The surface covered by this antibody Fv lies on a DUF6881 domain-containing protein from Actinomyces, where it spans several strands and the helices and loops beside them. The structures and all effects on binding described here come from computation, not experiment.

Target sequence: MRYQFVEWLHEFDSEPVAIIQELTDDGWEVRKIEVFPGGSVGLASSRGESGGSALAELSSPDLDAINRSPEFNGVAIGPRLFEALWREASRARPRP

Starting design: VH: QVQLQESGPGLVKPSETLSLTCTVSGFSVSGHGLHWVRQAPGKGLEWLGVIARSGFTFYNTPFTSRLTISVDTSKNQFSLKLSSVTAADTAVYYCARFHVRALDHWGQGTLVTVSS VL: EIVLTQSPDFQSVTPKEKVTITCRASQSVGSSLHWYQQKPDQSPKLLIKHASTLHSGIPSRFSGSGSGTDFTLTINSLEAEDAATYYCQQTYADPNTFGQGTKLEIK

The predicted pose of the binder on its target:
């Protein structure tokens, strides 16, 4: 399993500003947190989805590829930090 | 002309809280990751942490229980608080902006001495 | 935590000569490795970002190369003002880390 925290710099109200992922080693999403402007969240996993978020149907690019684009800033994180973020996001209000 | 400037007390007593403010101009604090880095006298650079554009904070492992980084968008400032300081926290403290992949602008640094 | 080990720790160098500094990561950082210069009593200054991209305003005698675990900063014709301490930094993984530094002095 790999874990990453990706920030997306943009001006849209409807797109996430942070995307936090649990991935298989070959890049398939297992769980995802999307954080939107204003702080609302979307969650996705094999057990359910909320806030309009869904697991990707394509494998994720690696962090180096993500970070070639200046609008993204991705960082590798550990599983403990991901679990803490998942628990926090599960208590947050879902995106309508 | 991007500028960052650290400010705060240069002397802090042991066990108290070190508090610094970084005032920026030429950019908005809300548009960038904002980092704190320190350097003990005669030593190398030590990464303390970041407040990301999204508001999430990441702290270097030794500091997770003592460090708080926050942003005040109305004043275009971000801050560091380090609680329970000891002499080992004596250092020059730098604030820095993350832009496009790296820390492209740094403040001039401020020396904080922890002494009785 | 990713440890960055620089070589050498210290080097005395002659102007006009080529200087090479290395940075080795304990695990892959892709290309998320950056180089900074710090002159005495000054703040660090960004030289090279993302392994090999020269930062705006930095002289072309500076270059960077590498990916994964092995990185190199090169100064192709050393100038006297290049006497400084050089640091690598990785931003691939939390926590971010710096190398221990390489100090260059002029003979």
């Amino acid at each position: 399993m790999r874990y990453q925290f990706v920030e997306w710099l943009h001006e849209f109200d409807s797109e996430p500003v942070a995307i936090i992922q649990e991935l298989t080693d070959d890049g398939w999403e297992v769980r995802k947190i999307e954080v939107f402007p204003g702080g609302s969240v979307g969650l996705a996993s094999s057990r359910g989805e909320s806030g309009g978020s869904a697991l990707a149907e394509l494998s994720s690019p690696d962090l180096d590829a993500i970070n070639r684009s200046p609008e993204f800033n991705g960082v590798a994180i550990g599983p403990r930090l991901f679990e803490a973020l998942w628990r926090e996001a599960s208590r947050a209000r879902p995106r309508p | 002309q991007v500028q960052l400037q650290e400010s705060g007390p240069g002397l802090v007593k042991p066990s108290e809280t070190l508090s610094l403010t970084c005032t920026v101009s030429g950019f908005s604090v809300s548009g960038h990751g904002l980092h704190w880095v320190r350097q003990a006298p005669g030593k190398g650079l030590e990464w303390l942490g970041v407040i990301a554009r999204s508001g999430f904070t990441f702290y270097n492992t030794p500091f997770t229980s003592r460090l708080t980084i926050s942003v005040d968008t109305s004043k275009n400032q971000f801050s560091l608080k380090l609680s329970s300081v000891t002499a080992a926290d004596t250092a020059v403290y730098y604030c820095a902006r993350f832009h496009v992949r790296a820390l492209d602008h740094w403040g001039q640094g401020t020396l904080v001495t922890v002494s009785s | 935590e990713i440890v960055l080990t620089q070589s050498p720790d210290f080097q005395s160098v002659t102007p006009k000569e080529k200087v090479t500094i290395t940075c080795r990561a304990s695990q892959s950082v892709g290309s998320s490795l950056h180089w900074y210069q710090q002159k005495p009593d000054q703040s660090p200054k960004l030289l090279i970002k993302h392994a090999s991209t020269l930062h705006s305003g930095i002289p072309s005698r500076f270059s960077g190369s590498g990916s994964g675990t092995d990185f190199t900063l090169t100064i192709n014709s050393l100038e006297a003002e290049d006497a400084a301490t050089y640091y690598c930094q990785q931003t691939y993984a939390d926590p971010n880390t710096f190398g221990q530094g390489t100090k260059l002095e002029i003979k």

Binder residues are marked VH or VL, and unmarked residues belong to the target. Numbering runs sequentially along each chain rather than following an antibody scheme.

At the start, CDR-H2 hydrogen-bonds to E7 and covers the hydrophobic residues around F5, while CDR-H3 meets R68 and N73. The light-chain loops reach L63, D64, N67 and A76. Each mutant is compared with the baseline, meaning the best design so far.

Would swapping the starting design for the VH R101K mutant improve predicted binding?

Result: Yes, an improvement. In CDR-H3, the arginine rests against R68 and hydrogen-bonds to its backbone. Lysine instead bonds to the backbones of N67, S69 and F72. Its compact ammonium group probably fits among these carbonyl oxygens better than the broad, flat guanidinium does. VH K101 enters the baseline.

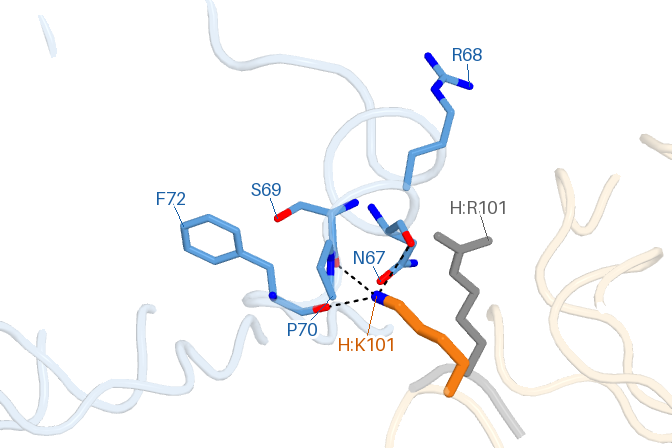
VH R101K beside target N67, R68, S69, P70 and F72, with the old side chain gray, the new one orange and the target residues blue. In every panel, a dashed line is a polar contact in that particular model; only those that persist from model to model count as bonds in the text.

Is predicted binding increased, decreased or unchanged by VH F56L?

Result: Essentially unchanged. This CDR-H2 phenylalanine covers a hydrophobic patch formed by F5, I20, V35 and L85. Leucine reaches only F5 and I20, and a backbone hydrogen bond between VH S54 and E7 is lost. A smaller hydrophobic side chain apparently covers enough of the patch, but the baseline keeps phenylalanine.

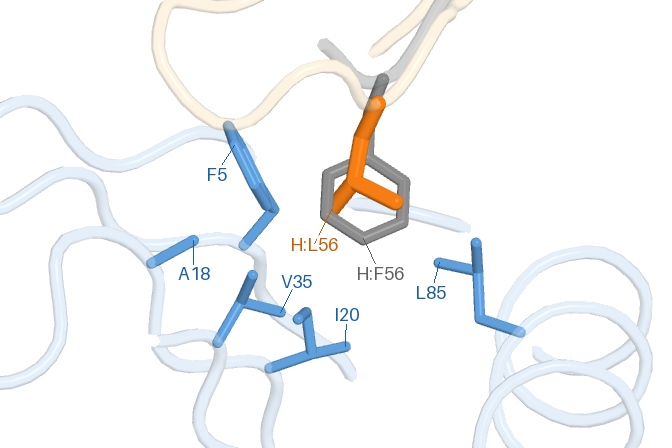
VH F56L with target F5, A18, I20, V35 and L85.

Is it true that VL Y92L would leave modelled binding unaffected?

Result: No, binding is predicted to drop sharply. The CDR-L3 tyrosine lies against L63 and A76, and its backbone hydrogen-bonds to that of A76. Leucine preserves the bond and the L63 contact but no longer packs against A76. A short, branched side chain may be unable to cover this surface as a ring does. Tyrosine stays.

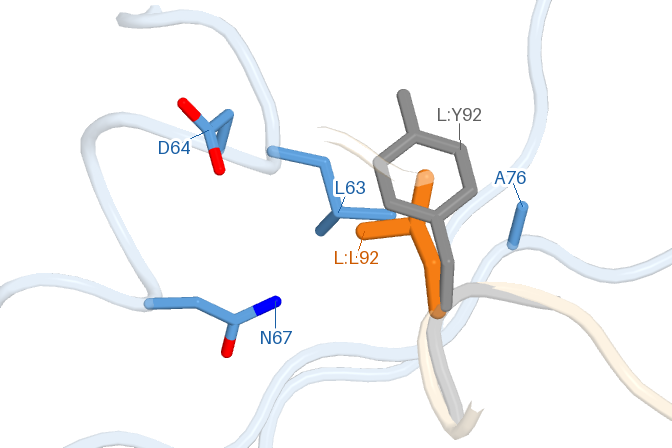
VL Y92L with target L63, D64, N67 and A76.

Would you expect VH F56K to destabilise the complex?

Result: Yes, the complex is predicted to be strongly destabilised. The mutant cannot be placed reliably on the target, so its contacts are unknown. A plausible explanation is that F5, I20, V35 and L85, which surround the phenylalanine, offer nothing to compensate for burying a charge. The baseline stands.

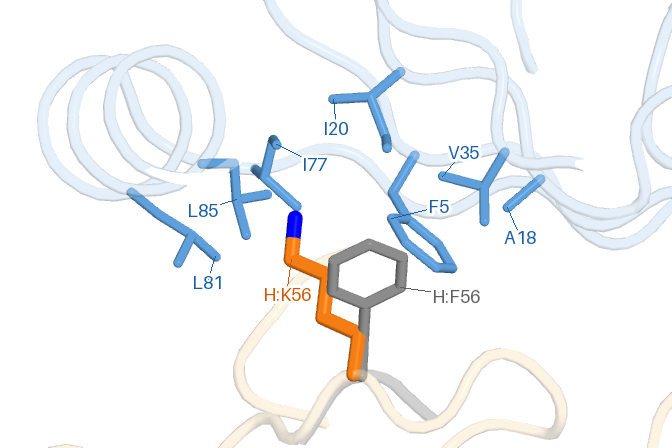
VH F56K laid onto the baseline's pose, near target F5, I20, V35 and L85.

Should VL G30S be considered a gain-of-binding mutant?

Result: No, it is predicted to lose binding. The CDR-L1 glycine only grazes D64. Serine hydrogen-bonds to that aspartate, but the backbone hydrogen bond between neighbouring VL S31 and D64 disappears. The added side chain may shift the loop at a cost the new bond does not repay. Glycine is retained.

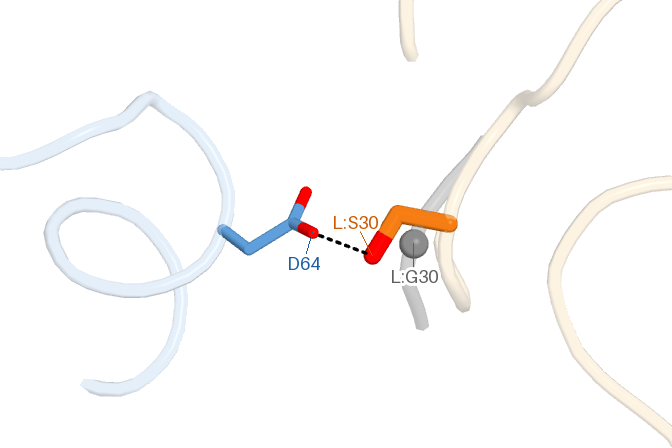
VL G30S beside target D64.

Would replacing the baseline with VL G30I improve predicted binding?

Result: No, a large setback. Isoleucine presses against D64, and VH K101 gains contact with N67. However, VL S31 again loses its bond to D64, and VL H50 in CDR-L2 comes away from N67. A bulky nonpolar group is a poor partner for a carboxylate, and both substitutions here suggest that the loop benefits from glycine's small size or flexibility.

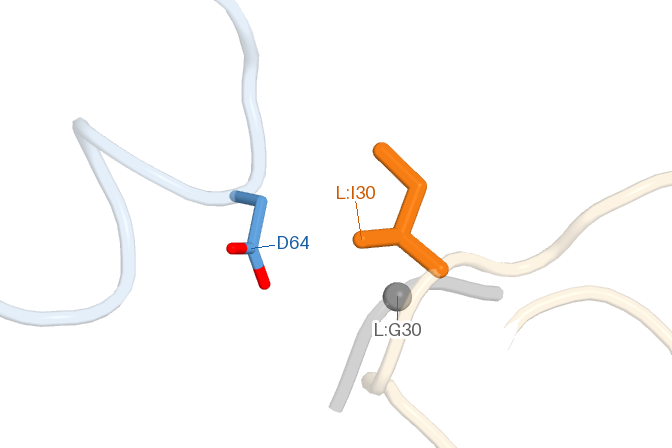
VL G30I beside target D64.

Does VL S32Q increase computed binding, decrease it or leave it unchanged?

Result: It is about unchanged. This CDR-L1 serine makes only marginal contact with N67. The longer glutamine lies against N67 and hydrogen-bonds to D64, while VL H50 loses its own contact with N67. The gains and the loss may roughly cancel, and serine remains in the baseline.

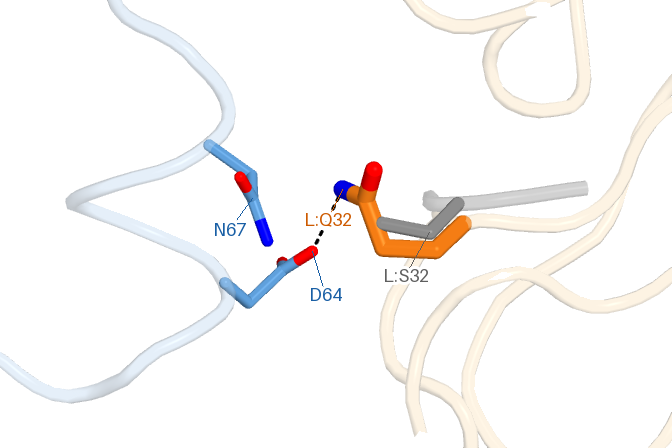
VL S32Q with target D64 and N67.

Is it true that VL S32H would make no difference to binding?

Result: No, predicted binding drops. Histidine fits against D64 and N67 and hydrogen-bonds to both, and VH S54 gains contact with E7. Yet VL H50 leaves N67, and VH A52 leaves F5. Accommodating the rigid ring may disturb the wider interface in a way that flexible glutamine does not. The substitution is set aside.

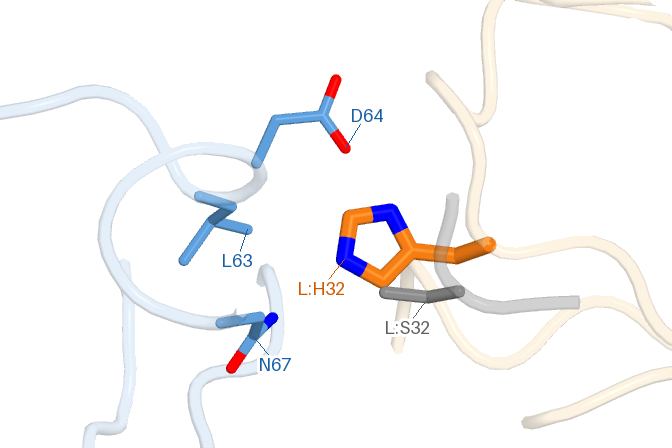
VL S32H with target L63, D64 and N67.

Would you expect VH A52S to make the complex less stable?

Result: No, the complex is predicted to be stabilised. The CDR-H2 alanine touches F5. Serine keeps that contact and adds a hydrogen bond to E7, which VH R53 and VH S54 already engage. The hydroxyl seems to give the glutamate another partner with very little extra bulk. VH S52 joins VH K101 in the baseline.

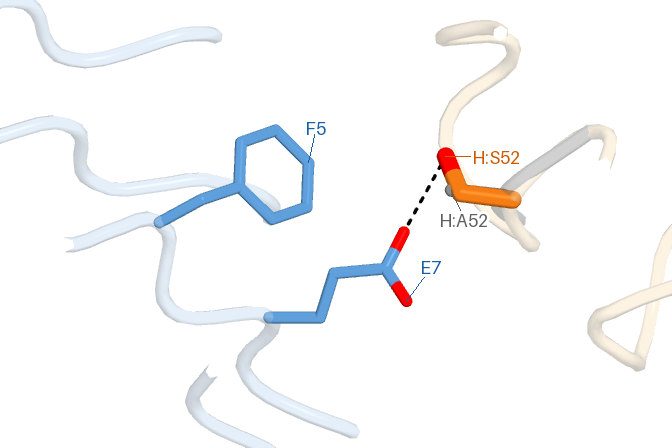
VH A52S with target F5 and E7.

Does VH F56W count as a gain-of-binding mutant?

Result: No, modelled binding weakens. Tryptophan retains phenylalanine's contacts with F5, I20, V35 and L85 and extends to E88. Elsewhere, VH R53 settles against E7, but VL Y92 loses its packing against A76. The larger ring may nudge the Fv out of its preferred seating, so covering more surface need not help. Phenylalanine stays.

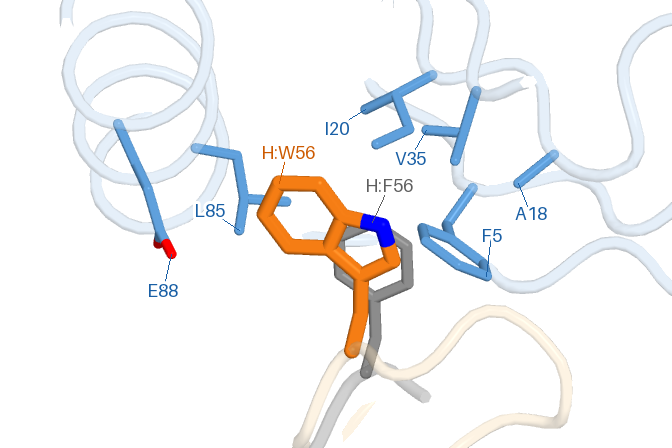
VH F56W with target F5, I20, V35, L85 and E88.

Would exchanging the baseline for VH F58V improve predicted binding?

Result: No, a major setback. This CDR-H2 phenylalanine spans F5 and L81, whereas valine reaches only L81. The loop's other contacts also change: VH S52 loses its hydrogen bond to E7, VH S54 loses its backbone bond to E7, and VH R53 trades L9 for V17. New contacts of VH S54 with V35 and VH F56 with E88 do not make up the difference. The ring, which is kept, probably helps position the whole loop.

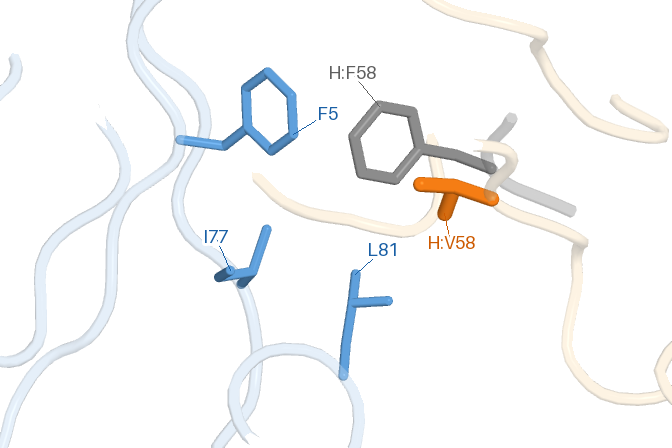
VH F58V with target F5, I77 and L81.

Is the predicted effect of VH K101R increased, decreased or unchanged binding?

Result: Decreased. Restoring the original arginine replaces lysine's hydrogen bonds to the backbones of N67, S69 and F72 with a bond to N67 alone. This agrees with the earlier comparison and supports the inference that the site suits an ammonium group. Lysine is retained.

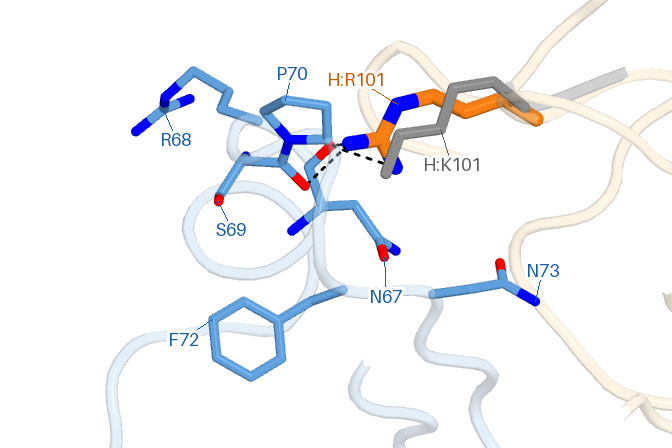
VH K101R with target N67, R68, S69, P70, F72 and N73.

Is it true that VL D94I would leave binding unaffected?

Result: No, binding is predicted to rise. The CDR-L3 aspartate engages the target through a backbone-to-backbone hydrogen bond with A76. Isoleucine keeps that bond and also nestles against V75 and I77, nonpolar neighbours that probably suit it better than they suit a carboxylate. VL I94 is carried forward with VH S52 and VH K101.

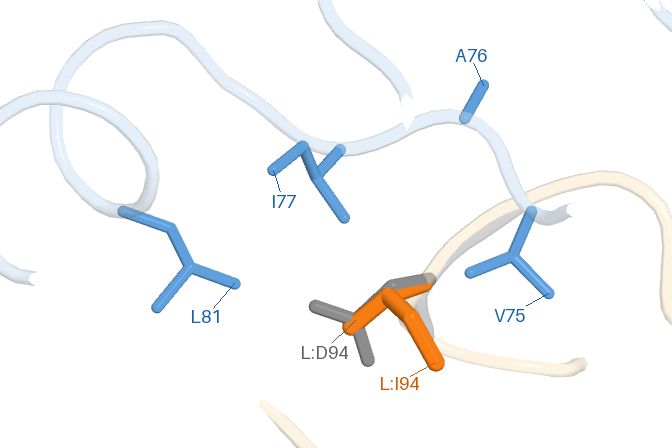
VL D94I with target V75, A76, I77 and L81.

Would you expect VL A93S to destabilise the complex?

Result: No, predicted stability stays about the same. The CDR-L3 alanine just brushes A76. Serine makes closer contact but forms no hydrogen bond to the target, which may explain why its hydroxyl brings no clear benefit. The baseline keeps alanine.

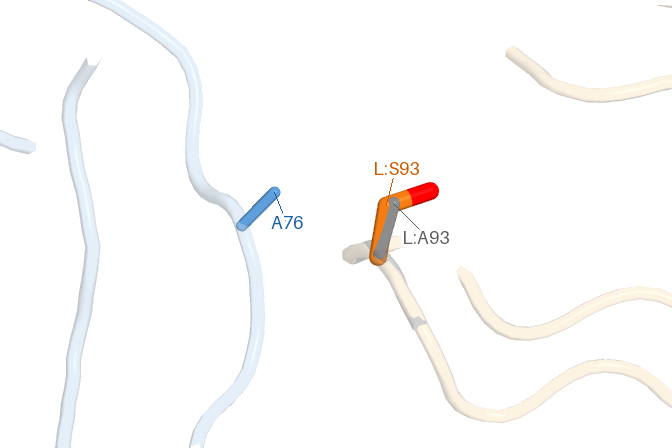
VL A93S beside target A76.

Should VL Y92W be regarded as a gain-of-binding mutant?

Result: No, the predicted effect is neutral. Tryptophan preserves the L63 contact and the backbone bond with A76, while its ring leans on D64 instead of A76. Packing against A76 thus seems dispensable when a large aromatic group finds other surface to cover. Tyrosine remains.

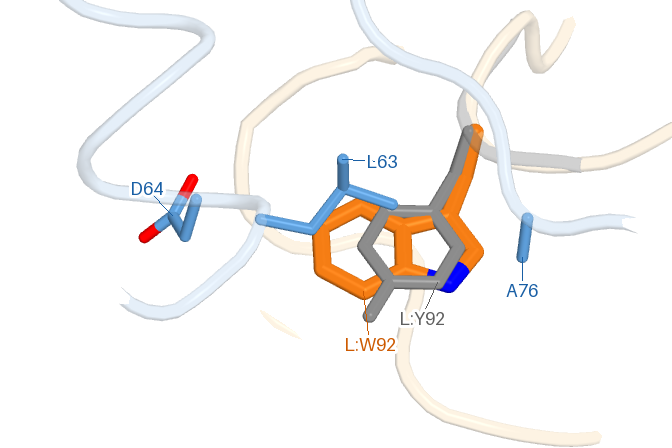
VL Y92W with target L63, D64 and A76.

Would swapping the baseline for VL I94A improve modelled binding?

Result: No, a setback. Alanine maintains the backbone bond with A76 but is too short to reach V75 and I77. Since alanine is also uncharged, isoleucine's advantage appears to involve hydrophobic contact and not merely removal of the original negative charge. Isoleucine stays.

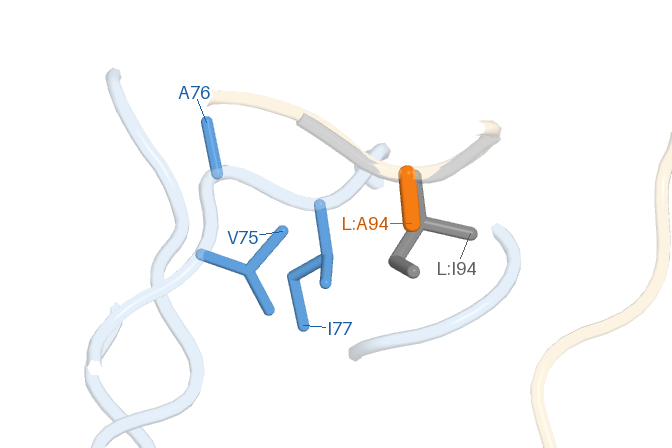
VL I94A with target V75, A76 and I77.

With VL S31D, is predicted binding increased, decreased or unchanged?

Result: Roughly unchanged. The CDR-L1 serine has a backbone hydrogen bond with D64, whereas aspartate hardly meets that residue. VH F98 also loses contact with N73, and VL H50 with N67. These losses and the pairing of like charges look unfavorable, so the contacts do not explain the outcome. Serine is kept.

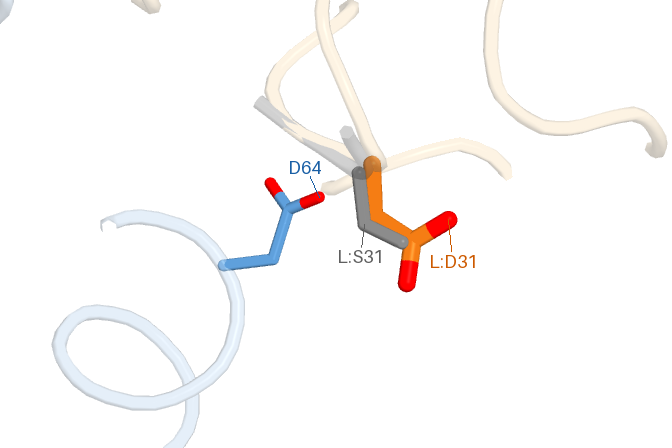
VL S31D beside target D64.

Is it true that VL Y92F would leave computed binding as it is?

Result: Yes, essentially unaffected. Phenylalanine reproduces tyrosine's contacts with L63 and A76, including the backbone bond. Together with the leucine and tryptophan mutants, this suggests that the aromatic ring matters and the hydroxyl adds little. The baseline keeps tyrosine.

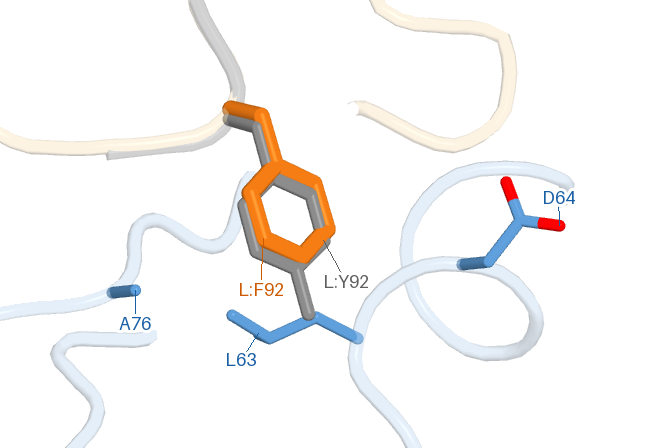
VL Y92F with target L63, D64 and A76.

The best design overall is VH A52S + VH R101K + VL D94I, which is predicted to bind far better than the start.

Final design: VH: QVQLQESGPGLVKPSETLSLTCTVSGFSVSGHGLHWVRQAPGKGLEWLGVISRSGFTFYNTPFTSRLTISVDTSKNQFSLKLSSVTAADTAVYYCARFHVKALDHWGQGTLVTVSS VL: EIVLTQSPDFQSVTPKEKVTITCRASQSVGSSLHWYQQKPDQSPKLLIKHASTLHSGIPSRFSGSGSGTDFTLTINSLEAEDAATYYCQQTYAIPNTFGQGTKLEIK

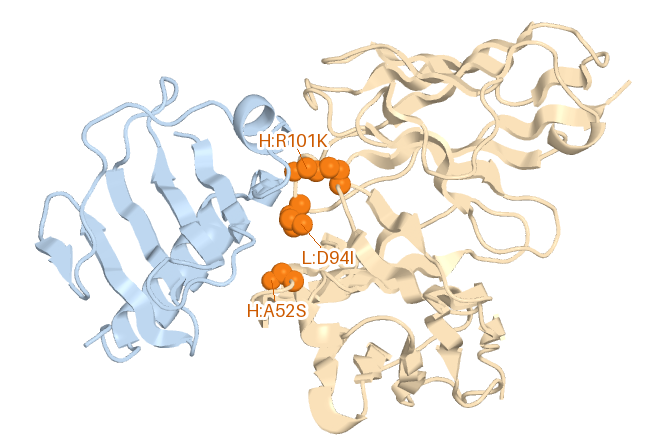
The whole final complex, with the target pale blue, the binder pale orange and the side chains of VH S52, VH K101 and VL I94 as orange spheres.

The predictions favor a binder that covers this target's nonpolar patches with side chains of matching size. That means phenylalanine at VH 58 across F5 and L81, phenylalanine or leucine at VH 56 against F5 and I20, an aromatic ring at VL 92 beside L63, and isoleucine at VL 94 against V75 and I77. The backbones of VL 92 and VL 94 also pair with that of A76.

At the polar sites, they favor compact hydrogen-bond donor groups: the hydroxyl of serine at VH 52, joining VH R53 and VH S54 around E7, and the tip of lysine at VH 101, meeting the backbones of N67, S69 and F72. Glycine is preferred at VL 30, next to D64.

They disfavor lysine or tryptophan at VH 56, arginine at VH 101, added bulk at VL 30, histidine at VL 32, and smaller aliphatic replacements at VH 58, VL 92 or VL 94. Above all, they caution against adding a local contact at the expense of those the other loops already make.